Shaping a minibinder against an O-methyltransferase

Our target was a fungal O-methyltransferase from the leotiomyceta, possibly a single domain of the protein. Its sequence was: MLTVYPNEVLEVGVYVGLSSLVWSTAVGPEGKITGLEFDSNFAKLAEEAFEKYGVKNVEVVVGDALETLPALTPTEPYDMIFIDAQKRGYPKYLETILKCSQPGSQNRLLRPGGLIIGDNTLRCGFVADDSEDNPWRQYNWGEHRREYWKSEDITSLRAYNDAILKSDRLENWLCPLWDGVNITRLLD

The site spanned a helix running through Leu18 to Val27, another bearing Lys52 and Tyr53, and nearby strands and loops. Facing it was a 64-residue minibinder with two helices, starting as: MRKKLSKEEKLKILKFMMELFEDFKEYKKKKIKKNGGGDSDEFLDDLEKEFFKAIFIFYFVFFL

Computed backbone of the complex, before any changes:
Amino acid sequence: MLTVYPNEVLEVGVYVGLSSLVWSTAVGPEGKITGLEFDSNFAKLAEEAFEKYGVKNVEVVVGDALETLPALTPTEPYDMIFIDAQKRGYPKYLETILKCSQPGSQNRLLRPGGLIIGDNTLRCGFVADDSEDNPWRQYNWGEHRREYWKSEDITSLRAYNDAILKSDRLENWLCPLWDGVNITRLLD
Amino acid sequence: MRKKLSKEEKLKILKFMMELFEDFKEYKKKKIKKNGGGDSDEFLDDLEKEFFKAIFIFYFVFFL
Repeated sequence: MLTVYPNEVLEVGVYVGLSSLVWSTAVGPEGKITGLEFDSNFAKLAEEAFEKYGVKNVEVVVGDALETLPALTPTEPYDMIFIDAQKRGYPKYLETILKCSQPGSQNRLLRPGGLIIGDNTLRCGFVADDSEDNPWRQYNWGEHRREYWKSEDITSLRAYNDAILKSDRLENWLCPLWDGVNITRLLD
Repeated sequence: MRKKLSKEEKLKILKFMMELFEDFKEYKKKKIKKNGGGDSDEFLDDLEKEFFKAIFIFYFVFFL
């Protein structure tokens, strides 16, 4: 099933650069990581970490991924696209990846058989059940995570997962670990 | 394409990543704490979850 070792990885959402360091180490120096990050301060923090650890195969593109993602023109399609950015953007990120990854197109974003990894796709089960029966509805999240079950994010994540299930171009496994990881393969 | 790795080579990479992650946590704690306010325990907890998730993706999805 998964027979291709990834060399080219796209990450939507870089934050402070931890996952980028993991991807860089795993693909090795011959591989490449591209990161899309909205916040120039986080991008700077990530790039400082790359310099500290001698990482040279990561490029960070600063801007809104709704704009920077469709603007990418990779010479080699990515083997994996990891999405961990604003949840309200997930359906559009998926739409863009599919549109820009048509069979036979030049500069396609994702290769046939490549993976789309959607992070935080279950939100403590709220994506499946946001009723008062969900035990996490009564949980005290503290102030910084109070928006964790915000209805706009839940609606967007549900739309993302539903679009994957409805597409004839995709197959997936929604892994329930952590806060949900939707592991999706592009068939064509 | 990166060539296939032996199990010993994969374990060496994992050990290196674990050591790098411990150093990264301390490095970022110093850089972020100069804001003077954020709850570093929640930040470090989030980093730890992201690290092990990334390890899972590479070891269970690509290395198996």

All structures and outcomes here came from a prediction model, and real binding may differ. Each round altered the best design so far, the parent, and was compared with it.

We began with lysine in place of the binder's Tyr27, glutamate in place of Lys28 and isoleucine in place of Glu42. Predicted affinity was lower. The old residues had reached the target's Ala49 and Lys52, Val16 and Leu45, and His144, respectively. The variant could not be placed reliably, leaving the cause open.

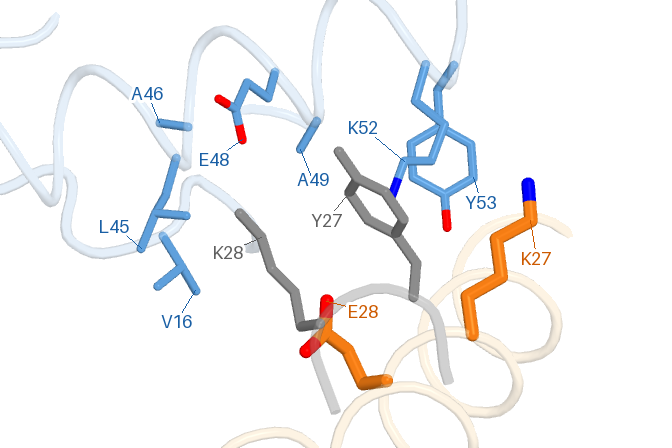
Lysine at 27 and glutamate at 28 near Val16, Leu45 and Lys52, with old side chains gray, new ones orange and target residues blue. Throughout, dashed lines are the polar contacts of just the one model drawn; a bond that most other predictions lack is treated as absent in the text.

Round two put isoleucine in place of Lys28, and the modelled interaction got stronger. Lysine had hydrogen-bonded to the backbone of the target's Val16 and Leu45. Isoleucine packed against both, suggesting that this greasy patch preferred a hydrocarbon partner. We carried it forward.

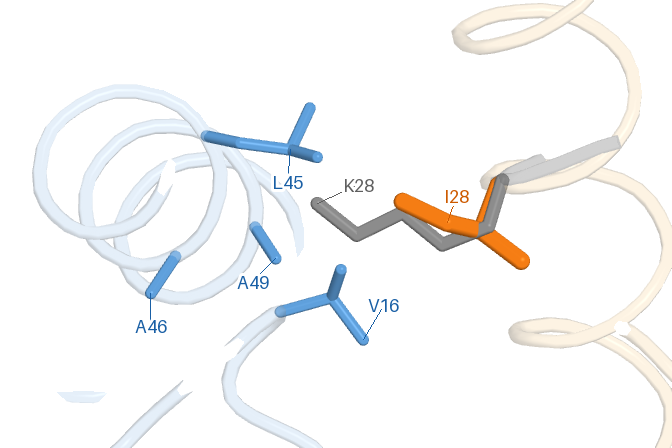
Isoleucine at 28 with the target's Val16 and Leu45.

Leucine in place of Phe21, with asparagine in place of Asp23, was predicted to diminish binding sharply. Leucine lost the ring's contact with the target's Leu18, perhaps for lack of reach, while asparagine stayed against the target's Tyr53.

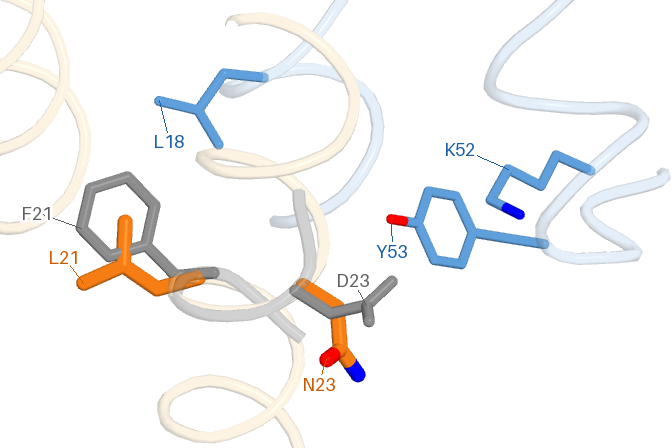
Leucine at 21 and asparagine at 23 with the target's Leu18, Lys52 and Tyr53.

Next came serine in place of Phe52, which outperformed the parent in silico. The ring had only grazed the target's Trp178, whereas serine nestled against it, and the binder's Val61 gained the target's Pro6 and Met80. Less bulk may have let the second helix settle. This became the parent.

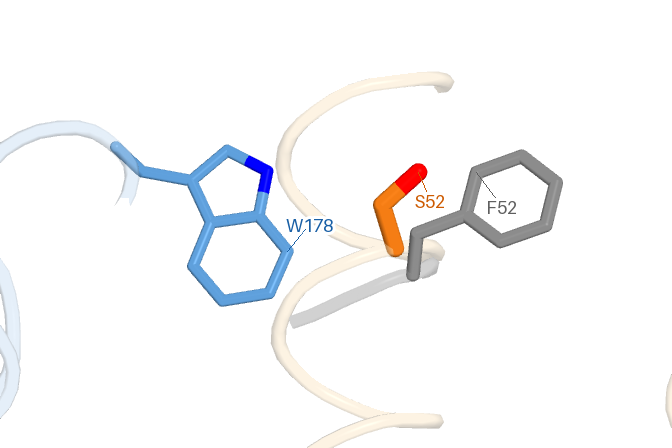
Serine at 52 with the target's Trp178.

With phenylalanine in place of Leu20 and proline in place of Phe62, the design was expected to be a weaker binder. The new ring added the target's Leu18 and Leu21 to its Tyr53 contact. But Phe62 had filled a hydrophobic pocket formed by the target's Tyr5, Pro6, Trp23, Ala26, Val27 and Met80. Proline made no lasting contact, and the pose shifted.

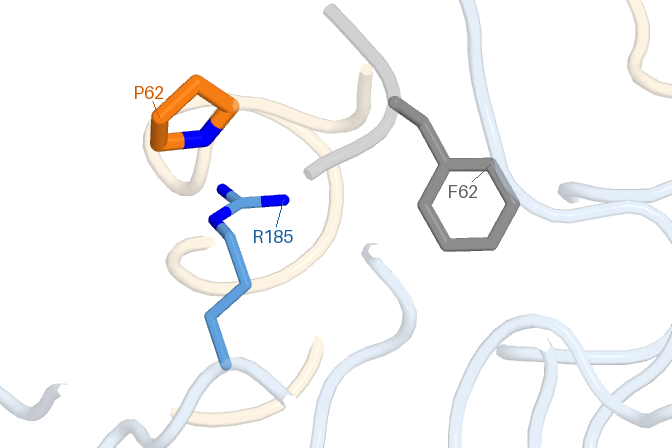
Proline at 62 near the target's Arg185, with the old binder laid onto the new pose.

Round six tried glutamine in place of Arg2, alanine in place of Phe43 and lysine in place of Phe62. Predicted affinity was far lower. Glutamine still lay on the target's Tyr5, but alanine lost Tyr15, and lysine kept only Tyr5 and a hydrogen bond to the Ala26 backbone. Either missing ring could have mattered.

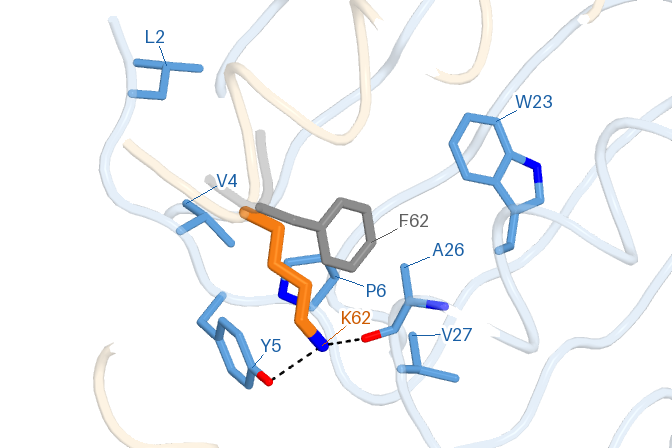
Lysine at 62 with the target's Tyr5, Pro6, Trp23 and Ala26.

Arginine in place of Lys10 underperformed in silico. Neither side chain touched the target consistently. Some packing by the binder's Ile13 and Val61 disappeared, but the contacts did not reveal why.

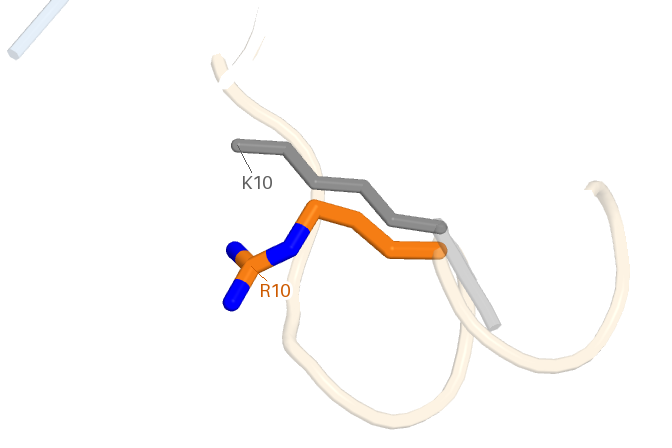
Arginine at 10, with no target residue close enough to draw.

We then had histidine in place of Phe24, methionine in place of Lys53 and isoleucine in place of Val61. The modelled interaction got much weaker. Histidine brought a polar ring against the target's Leu18 and Leu21. Methionine gave up lysine's salt bridge to the target's Asp119, and isoleucine lost valine's packing on Leu2 and Met80. All three were plausible costs.

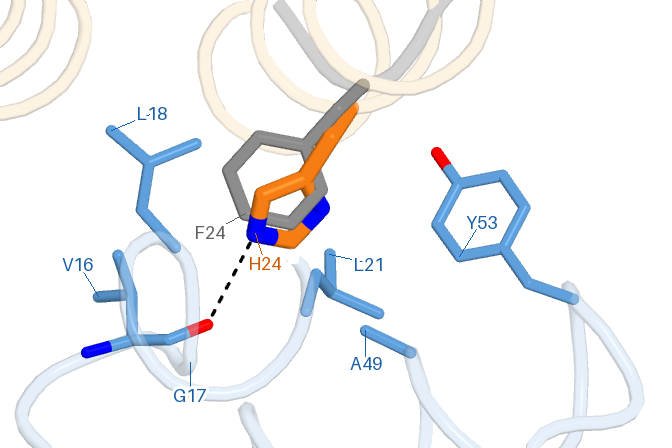
Histidine at 24 with the target's Val16, Leu18, Leu21 and Tyr53.

Round nine, aspartate in place of Phe16 and arginine in place of Tyr27, was expected to give a much weaker binder. Aspartate hardly reached the target's Thr25, where the ring had rested. Arginine kept tyrosine's partners, but the binder's neighbouring Ile28 came away from the target's Val16 and Leu45.

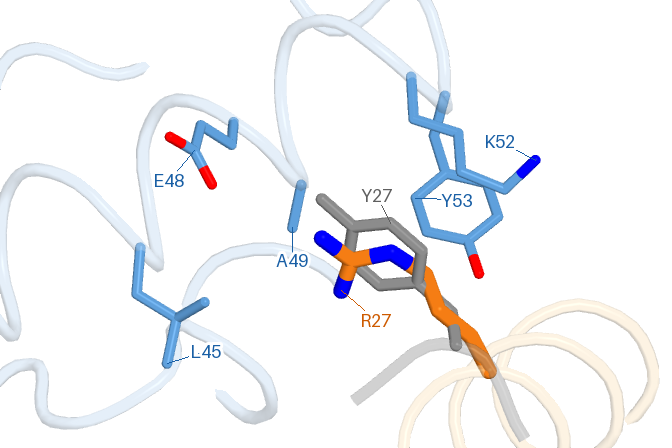
Arginine at 27 with the target's Glu48, Ala49 and Lys52.

Asparagine in place of Asp23, now with aspartate in place of Ala54, left predicted affinity about the same, and the parent stayed. Asparagine preserved the hydrogen bond to the target's Tyr53, hinting that losing Phe21 had been the problem in round three. Alanine had touched only the target's Val22; aspartate added Trp23 and a hydrogen bond to Ser19, which perhaps offset the cost of burying charge.

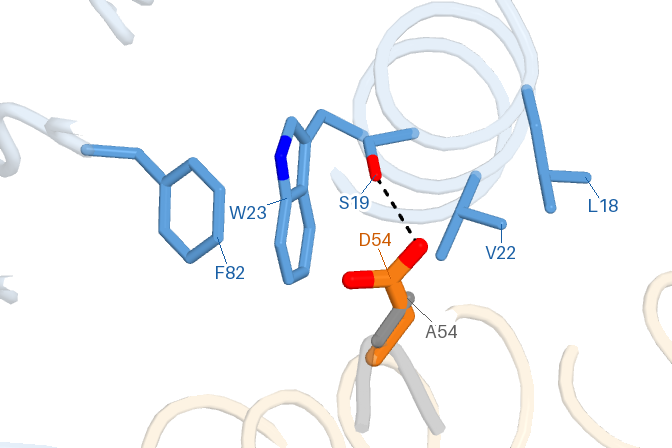
Aspartate at 54 with the target's Ser19, Val22 and Trp23.

Methionine in place of Phe62 was predicted to diminish binding. It merely brushed the target's Pro6, leaving the pocket largely empty. As a lone change, it suggested that hydrophobicity was not enough without the ring's shape.

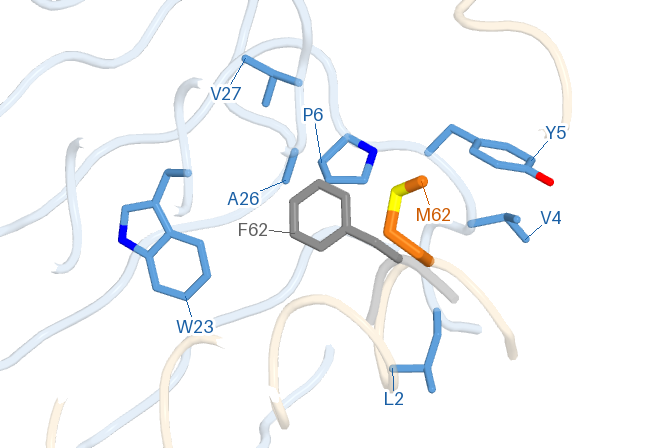
Methionine at 62 with the target's Tyr5, Pro6 and Trp23.

With glutamate in place of Tyr27, predicted affinity was much lower. Glutamate formed a salt bridge with the target's Lys52 but lost Ala49, and the binder's Ile28 lost the target's Leu45. An exposed charge pair apparently could not repay the ring's packing.

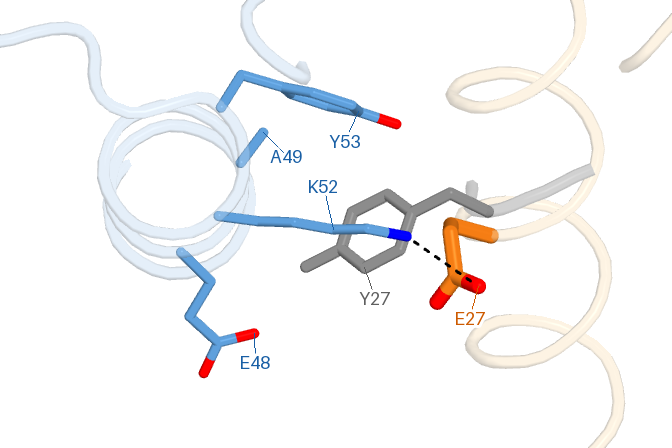
Glutamate at 27 with the target's Ala49 and Lys52.

Arginine in place of Tyr27, together with leucine in place of Phe62, underperformed by a wide margin in silico. Arginine gained a salt bridge to the target's Glu48, but leucine retained only Pro6 and Met80 of the pocket. Again, either lost ring could have been responsible.

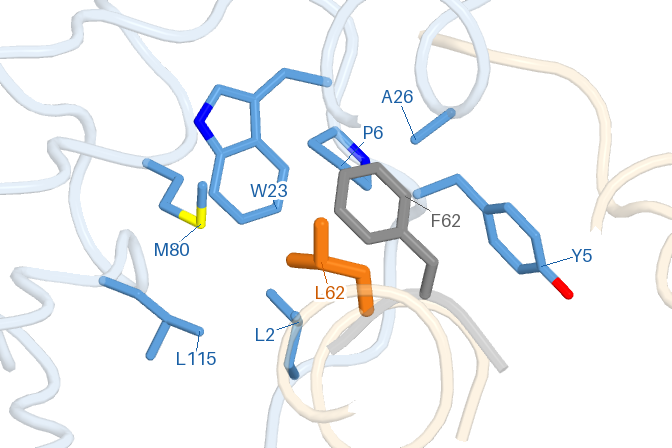
Leucine at 62 with the target's Pro6, Trp23 and Met80.

Lysine in place of Arg2 left the modelled interaction essentially unchanged and was not kept. Arginine had packed on the target's Tyr5, while lysine only skimmed Tyr5 and Asn7, so that contact seemed to contribute little.

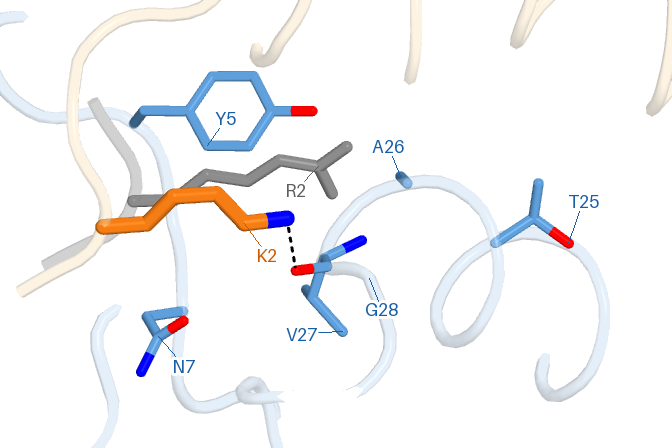
Lysine at 2 with the target's Tyr5 and Asn7.

Alanine in place of Phe24 and lysine in place of Ile28 made the modelled interaction far weaker. Phe24 had covered the target's Val16, Leu18, Leu21 and Tyr53, and Ile28 the adjoining Val16 and Leu45. No dependable pose emerged, plausibly because this continuous hydrophobic surface was gone.

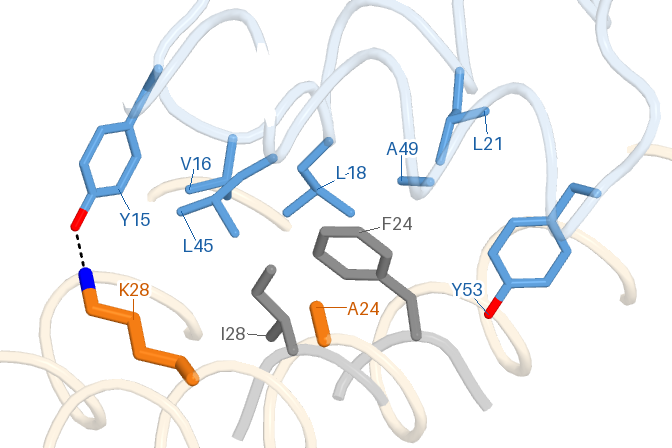
Alanine at 24 and lysine at 28 with the target's Val16, Leu18, Leu45 and Tyr53.

Round sixteen brought tryptophan in place of Tyr27 and tyrosine in place of Phe58, a pair predicted to boost binding. The broader indole kept the target's Ala49 and Lys52 and added Leu45 and Glu48, while tyrosine simply stayed on Ala26. That pointed toward tryptophan, although neither change was tested alone. Both were carried forward.

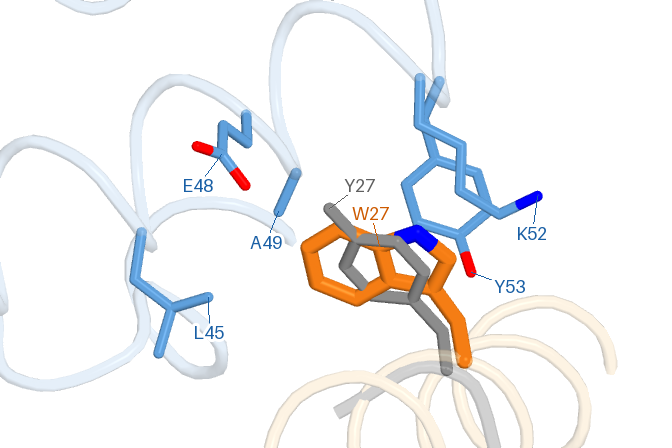
Tryptophan at 27 with the target's Leu45, Glu48, Ala49 and Lys52.

Then came glutamine in place of Met1, tyrosine in place of Asp39 and leucine in place of Ala54. Predicted affinity was higher. Position 1 remained out of contact, but tyrosine reached the target's Trp141, where aspartate had held nothing. Leucine extended alanine's Val22 contact to Leu18, Ser19, Trp23 and Phe82, apparently filling spare room. The credit could not be divided, and all three stayed.

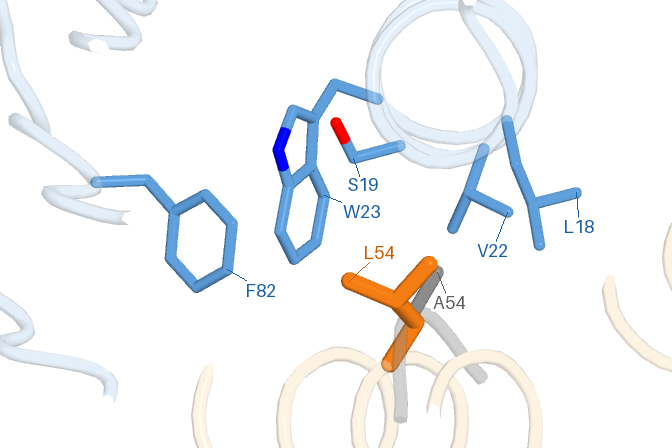
Leucine at 54 with the target's Leu18, Ser19, Val22, Trp23 and Phe82.

That design was the best overall, and was expected to be a far stronger binder than the start. Its sequence was: QRKKLSKEEKLKILKFMMELFEDFKEWIKKKIKKNGGGYSDEFLDDLEKEFSKLIFIYYFVFFL

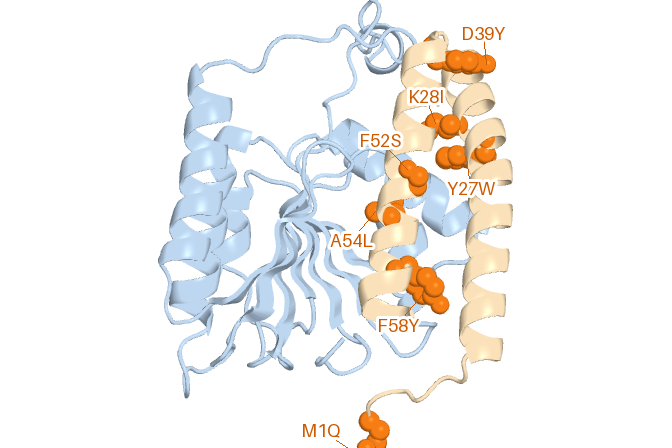
The final complex, target pale blue and binder pale orange, with side chains that differ from the start as orange spheres.

So what did this target want? The predictions favored broad hydrophobic coverage. On the binder's first helix, that meant a large aromatic at 27 across the target's Ala49 and Lys52, isoleucine at 28 by Leu45 and, on less direct evidence, phenylalanines at 21 and 24 against Leu18. On the second helix, they favored phenylalanine at 62 in the target's Pro6 and Trp23 pocket, and a small serine at 52 beside Trp178. The best design also had leucine at 54 by the target's Val22, lysine at 53 paired with Asp119, and a loop tyrosine at 39 on Trp141, though none was tested alone.

Similar residues seemed tolerated at binder positions 2 and 23. What the predictions argued against was a charge at 27 or 28, a non-aromatic residue at 62, and giving up a well-packed ring for a salt bridge.